# Reading a nanobody interface with a bacterial UPF0235 protein

Our starting design was a 119-residue nanobody modelled against the bacterial UPF0235 protein ENP96_06665.

The target sequence: MAPRVPQSRSETIRLAIRVQPGAAKNEVTGYHGDALKVRLRARAQEGAANDALLRFLAELFRLPRSAIEILHGHASRDKLIAIHTQDPERVLETLQRLLPESQPLRVAPAARPPKP

The starting nanobody: QVQLVESGGGLVQAGGSLRLSCTASGRTSSIALMAWFRQAPGKEREFLATVLWKSGRTYYMDSVKGRFTISRDKGKNTVYLQMDSLKPEDTAVYYCTANGYSQIGSPYWGQGTQVTVSS

A model of the two together, with the target as the first chain:
């Protein structure tokens, strides 16, 4: 008897993301404070930038678009993003591969990063 | 929901070694990764190393790469920091952290353990 695949438990990963629209390509470039910095080709208009971000993340993590949502910051460069997945370690490993080796994925942001 | 207790700190001479441990309790099934930080007197907290909980993959700051090794034992819910070739500049309070998947960047913190390296 093949086991019935149980209703899988989805995990939610929440990421702070700083968006830079108007870039030459979509990419994750490192940290801006405690947020992952994401450059987007889209124009700086809210709808275009938000749509491009969600598409980029969905492609990056090989998830359906509906698995990724903006929880906060729709009109801001500083966004809180939710990623719903049955394989959260794959999402974390993907993020780590995109960061420079000198900027590992951090578990704990500094309470307040120093200003330049 | 997750409690972290560090141990293994102490006084050691320069060139010596210490192994720190940090044991997690509570809702540990939600742990996504664990990490070590340190804070020397009058300095900002410094990230050192992280380990992804399921895979065991590790990442290090350049300042400690080759001298410090992070590892974990999933069965004991414990992360370790092996510190070799210790220098007086390594004197600090060492903190363990853990993050769940639902709030990457909102960590649980241990109380810290003092490491003092004498010349």
């Amino acid at each position: 008897m093949a086991p019935r695949v149980p209703q899988s438990r989805s995990e939610t990963i929440r990421l702070a993301i700083r968006v830079q629209p108007g870039a030459a390509k979509n990419e994750v470039t490192g940290y801006h404070g405690d947020a992952l910095k994401v450059r987007l080709r889209a124009r700086a208009q809210e709808g275009a930038a938000n749509d491009a971000l969600l598409r980029f993340l969905a492609e990056l993590f090989r998830l359906p678009r509906s698995a990724i949502e903006i929880l906060h910051g729709h009109a801001s460069r500083d966004k809180l993003i939710a990623i719903h997945t049955q394989d959260p370690e794959r999402v974390l490993e993907t993020l780590q591969r995109l960061l420079p080796e000198s900027q590992p994925l951090r578990v704990a942001p500094a309470a307040r990063p120093p200003k330049p | 929901q997750v409690q972290l207790v560090e141990s293994g700190g102490g006084l050691v001479q320069a060139g010596g070694s210490l192994r720190l441990s940090c044991t997690a309790s509570g809702r540990t099934s939600s742990i996504a990764l664990m990490a070590w930080f340190r804070q020397a007197p009058g300095k900002e907290r410094e990230f050192l190393a992280t380990v992804l909980w399921k895979s065991g993959r590790t990442y290090y700051m350049d300042s400690v790469k080759g001298r410090f090794t992070i590892s974990r034992d999933k069965g004991k819910n414990t992360v370790y920091l092996q510190m070799d070739s210790l220098k007086p500049e390594d004197t600090a309070v060492y903190y363990c952290t853990a993050n769940g998947y639902s709030q990457i960047g909102s960590p649980y913190w241990g109380q810290g353990t003092q490491v003092t390296v004498s010349s």

Numbering runs sequentially along each chain, without an antibody scheme. All structures and outcomes here came from computation, with nothing measured by experiment.

The nanobody's CDR2 held the target's helical E89 through hydrogen bonds from W53, K54 and S55. In CDR3, Y101 and S102 made backbone hydrogen bonds to the target strand at R14 and T12. Other contacts, some from the framework, reached the target loop around P104 and V107. Each design was compared with its parent, the best design up to that point.

## S30K

We began in CDR1, where S30 had no steady contact with the target. The S30K variant was predicted to bind better and became the parent. The lysine made no steady contact in this model either, so the contacts did not explain the gain.

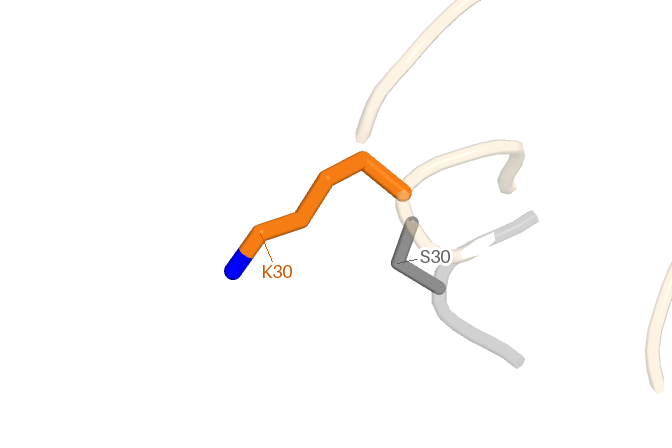
S30K is shown with the old side chain gray and the new one orange; target residues, blue in these close-ups, are too distant to appear here. In every panel, a dashed line is a polar contact in that particular model; some don't hold up in repeat predictions, and the text doesn't count them.

## Y101F

In CDR3, Y101 lay against the target's E11, I13, P88 and L92, with its backbone bonded to R14. Introducing Y101F lowered predicted binding, and we kept the tyrosine. Phenylalanine still touched I13, P88 and L92, but lost E11 and the R14 bond. In this parent, the hydroxyl may have helped seat the residue against the strand.

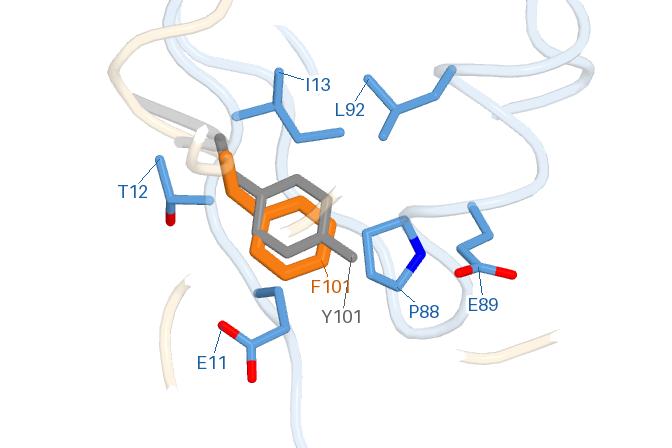
Y101F is shown among the target's E11, I13, P88 and L92.

## S106N

Further along CDR3, S106 only grazed the target's D34. Our computed verdict on S106N was a probably neutral change, so the parent stayed. Asparagine found no steady partner, and a salt bridge from the binder's R57 to the target's E93 disappeared without evident cost.

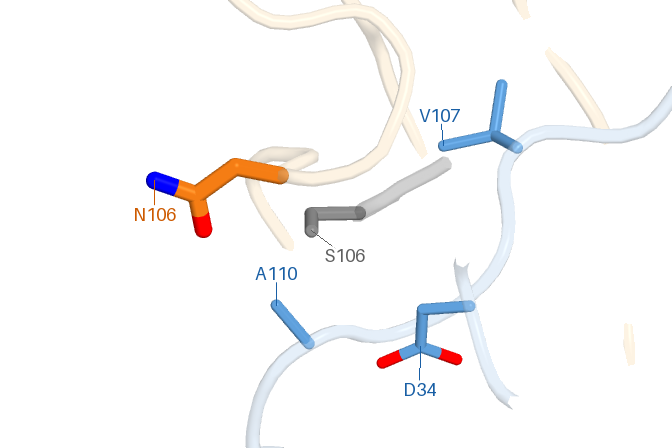
S106N is shown near the target's D34, V107 and A110.

## W53R

Let's talk about W53R, in CDR2, where the tryptophan's backbone hydrogen-bonded to the target's E89. The mutation badly hurt predicted binding and was dropped. No reliable pose emerged, leaving no new contacts to inspect. Arginine near glutamate might sound attractive, but the original bond came from the backbone, and the large ring may have supported the loop's shape.

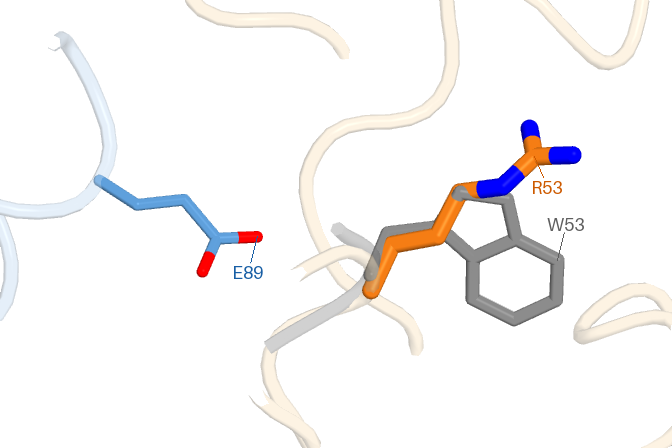
W53R is shown beside the target's E89.

## S55T

Nearby, S55 held the target's E89 through both a backbone and a side-chain hydrogen bond. Against the parent, S55T ranked lower for predicted binding and was set aside. Again, the model could not place the binder with confidence. Threonine keeps a hydroxyl but branches right next to the backbone, which may have suited this loop poorly.

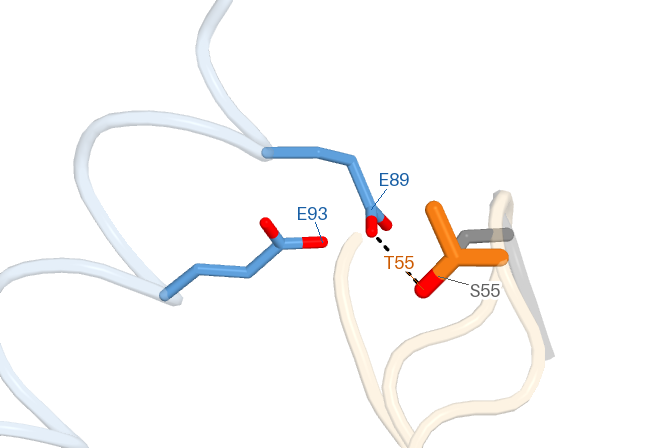
S55T is shown with the target's E89 and E93.

## L33K

Back in CDR1, L33 rested on the target's L105. The L33K variant was predicted to bind about as well, and the leucine stayed. Lysine only brushed the target's L105 and R106, suggesting that close hydrophobic packing here contributed little.

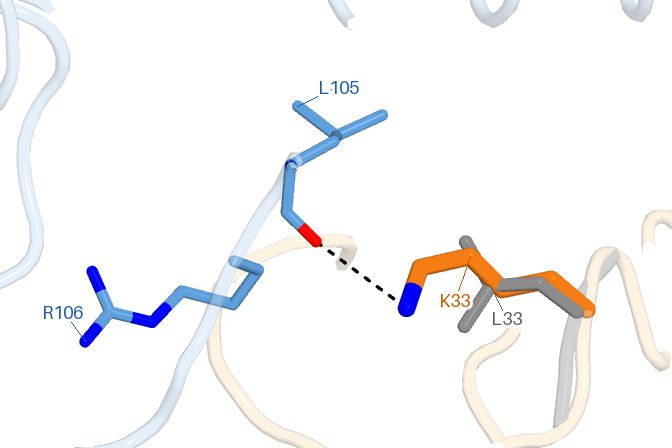
L33K is shown next to the target's L105 and R106.

## K54L

In CDR2, K54 leaned on the target's E89 and bonded to it through the backbone. Introducing K54L raised predicted binding greatly, giving us a new parent, S30K+K54L.

Leucine kept both E89 contacts and added packing against the target's R9. Elsewhere, the binder's S29 gained a backbone hydrogen bond to R9, I104 paired backbones with R14, and S106 hydrogen-bonded to D34, although Y101 let go of L92. Leucine probably suited the hydrocarbon stretches of R9 and E89, while removing a positive charge near the arginine.

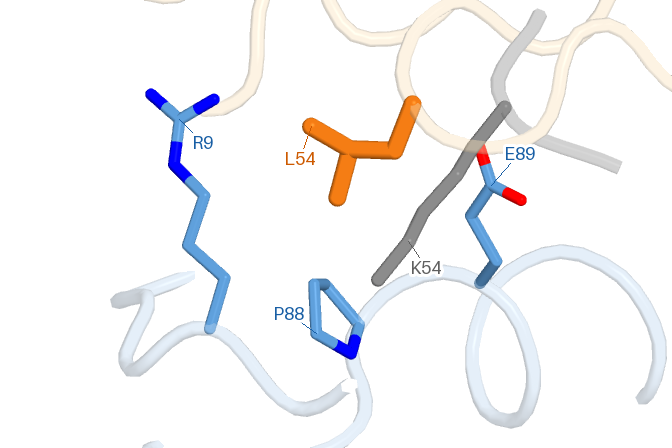
K54L is shown with the target's R9, P88 and E89.

## G105E

The binder's G105, in CDR3, made only glancing contact with the target's D34. The calculation marked G105E as probably a worse binder, so it went no further.

Glutamate merely skimmed the target's A108. The binder's Q103 took over the R14 backbone bond from I104 and touched L15, while Y101 replaced I104 on L92. A salt bridge that the parent's K30 had formed with the target's E11 also broke. Repulsion from D34 may have pushed the loop into this different arrangement.

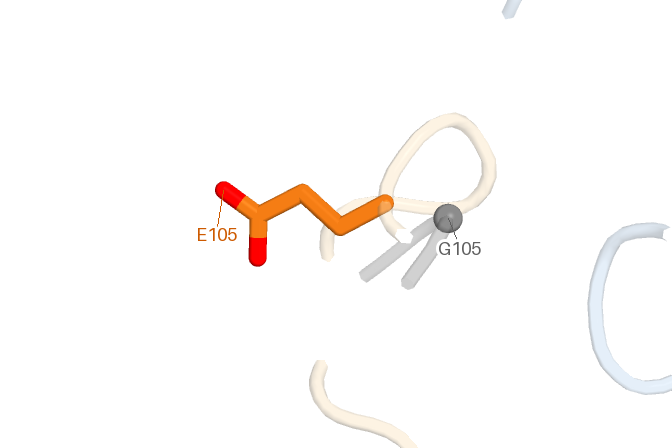
G105E is shown with the old binder laid onto the new pose and no target residue near enough to draw.

## Y59F

Now consider Y59F, in CDR2, where the tyrosine hydrogen-bonded to the target's E93. This mutation hurt predicted binding and was not kept. Phenylalanine lay against E93 and Q96, but had no hydroxyl to offer. The pose shifted, and the binder's I104 lost its hold on R14, L15 and L92. That hydroxyl probably helped orient the whole nanobody.

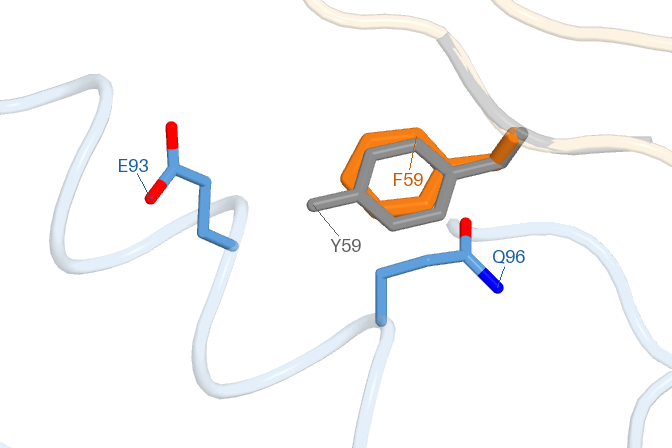
Y59F is shown near the target's E93 and Q96, with the old binder laid onto the new pose.

## G105L

We returned to the binder's G105 and its light touch on the target's D34. Compared with the parent, G105L ranked higher for predicted binding, making S30K+K54L+G105L the parent.

Leucine nestled against the target's L15, Y31, D34, A35 and L36. It apparently covered a largely hydrophobic patch that glycine had left open. The binder's R57 also reached the target's N-terminus, touching M1 and R4 and hydrogen-bonding to the A2 backbone.

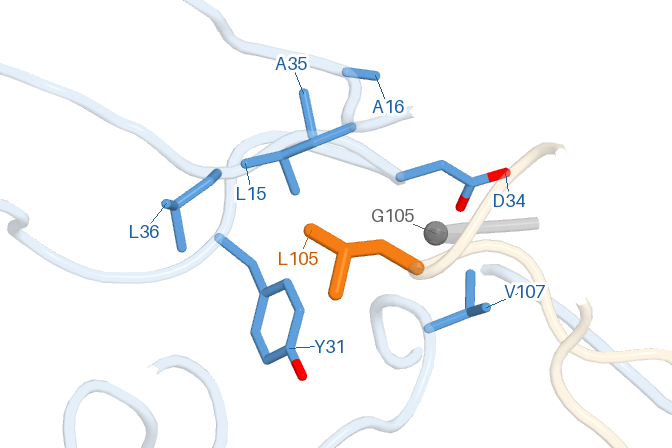
G105L is shown among the target's L15, Y31, D34, A35 and L36.

## L105R

The binder's L105 now sat on that patch, between the target's L15 and residues Y31 to L36. The L105R variant was predicted to bind worse, and leucine remained. Arginine retained L15, Y31 and D34 but lost A35 and L36. Even with an aspartate nearby, a long charged side chain seemed a poorer fit than a compact nonpolar one.

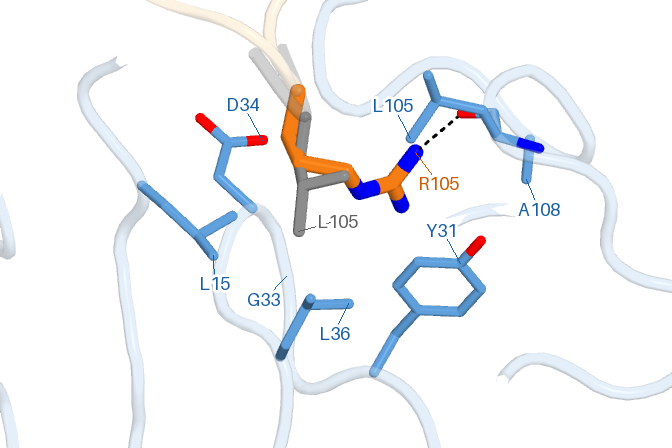
L105R is shown with the target's L15, Y31, D34 and L36.

## L105P

The same leucine, packed on the target's L15, Y31, D34, A35 and L36, next became proline. Introducing L105P sharply lowered predicted binding, and the parent stood.

Proline left the patch and touched only the target's A108. The binder's R57 moved from the target's N-terminus to E93, while L52 and Y101 picked up L92. The short ring probably could not replace leucine's packing, and its rigid backbone may have redirected CDR3.

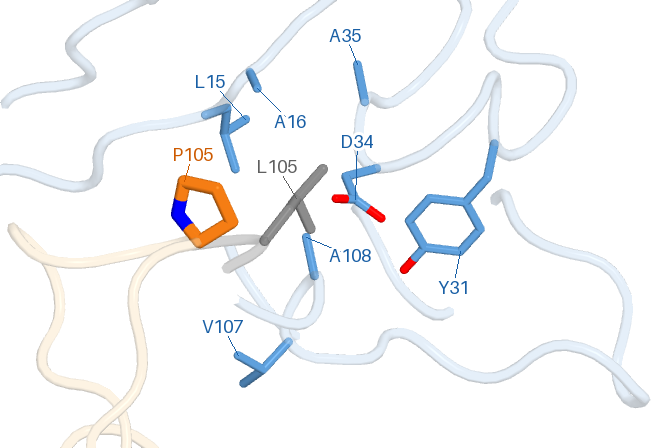
L105P is shown near the target's L15, Y31, D34 and A108.

## Y101F in the S30K+K54L+G105L parent

In this parent, Y101 touched the target's E11, I13 and P88 and paired backbones with R14. This time Y101F was computed to be probably neutral, and it was not carried forward.

Phenylalanine preserved all those contacts, although the binder's R57 released the target's N-terminus. The hydroxyl's value thus seemed to depend on context, perhaps because the intervening mutations had steadied CDR3.

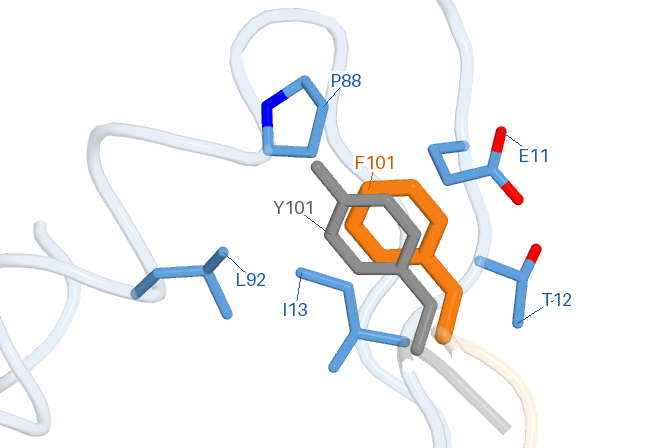
Y101F is shown in this parent with the target's E11, I13, P88 and L92.

## T50S

Let's turn to T50S, at a CDR2 position with no steady target contact. It left predicted binding essentially unchanged, and threonine stayed. Serine found no partner either, and the only loss was between the binder's R57 and the target's R4. The methyl group appeared dispensable.

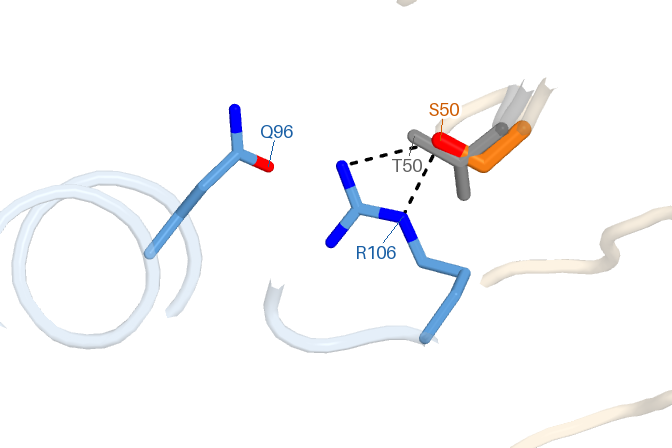
T50S is shown with the target's Q96 and R106.

## Y101A

We came back to Y101, with its packing on the target's E11, I13 and P88 and its backbone bond to R14. Measured only by prediction against the parent, Y101A ranked far lower and was discarded.

Alanine kept I13 and the R14 bond but lost E11 and P88. CDR2 loosened too, with L52 leaving the target's E93, W53 leaving E89 and L54 leaving R9. Taken with the phenylalanine designs, this suggested that the aromatic ring braced the interface between the target's strand and helix.

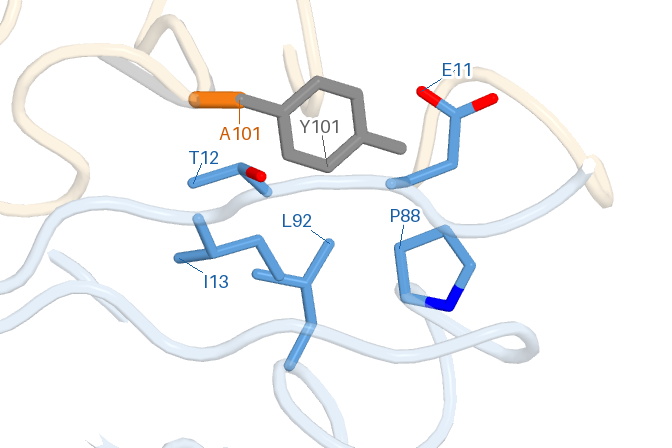
Y101A is shown among the target's E11, I13, P88 and L92.

## A32F

In CDR1, A32 lightly touched the target's E89 and L92. The A32F variant was predicted to bind much worse, so alanine stayed. The ring did pack against L92, but the binder's L54 lost R9, and R57 lost M1 and A2. The added bulk probably crowded the helix and disturbed neighbouring contacts.

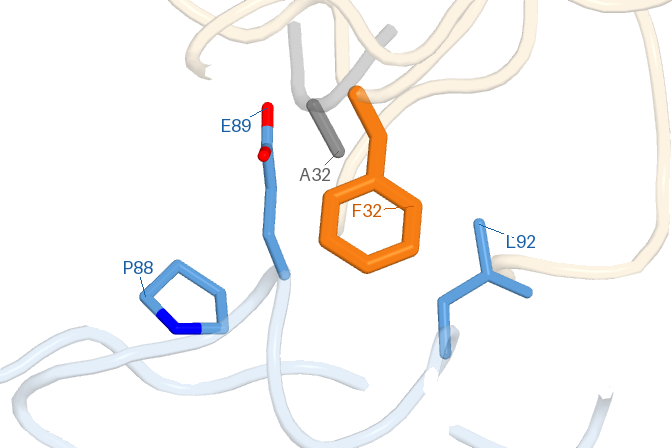
A32F is shown beside the target's P88, E89 and L92.

## S55K

In CDR2, S55 still made its backbone and side-chain hydrogen bonds to the target's E89. Introducing S55K left predicted binding about the same, and the parent was retained.

Lysine kept the backbone bond, lay along E89 and formed a salt bridge with the target's D87. The binder's M61 gained contact with P104, and its I104 and L105 with V107, while R57 left the target's N-terminus. These exchanges may have balanced out. The serine hydroxyl was evidently replaceable here, consistent with branching having been threonine's problem, though that was in an earlier parent.

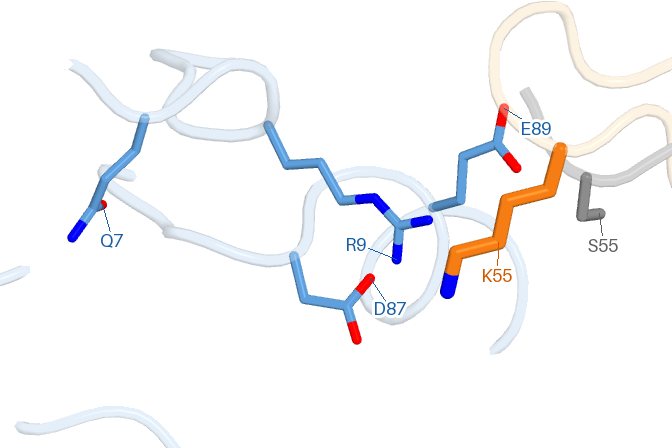
S55K is shown with the target's Q7, R9, D87 and E89.

## The resulting nanobody

The best design overall was S30K+K54L+G105L. It was predicted to bind far better than the start, with a confidently modelled interface.

Its sequence: QVQLVESGGGLVQAGGSLRLSCTASGRTSKIALMAWFRQAPGKEREFLATVLWLSGRTYYMDSVKGRFTISRDKGKNTVYLQMDSLKPEDTAVYYCTANGYSQILSPYWGQGTQVTVSS

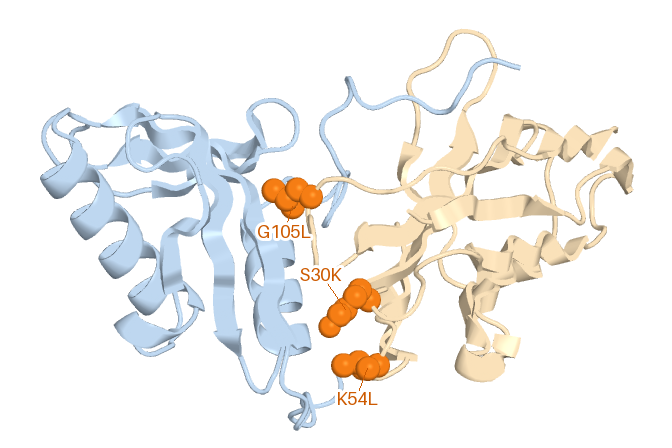
The whole final complex is shown with the target pale blue, the binder pale orange and the mutated side chains as orange spheres.

## What this target wants from a binder

At the target's helix, the predictions favored backbone hydrogen bonds from binder positions 53 to 55 onto E89. They preferred tryptophan at 53, leucine at 54 against the target's R9, and serine or lysine at 55. Tyrosine at 59 supplied a hydroxyl for the target's E93, and position 32 did better small.

Along the target's strand, they favored an aromatic ring at binder position 101, with tyrosine the safer choice, and backbone pairing from both 101 and I104 to the target's R14. Leucine at binder position 105 suited the patch around the target's L15, Y31 and L36. Lysine was favored at 30, where it eventually paired with the target's E11.

The predictions argued against charge or proline at binder position 105, bulk at 32, arginine at 53, threonine at 55, and losing the hydroxyl at 59 or the ring at 101. Positions 33, 50 and 106 tolerated the mutations tried, and R57's contacts with the target's N-terminus could go at little predicted cost.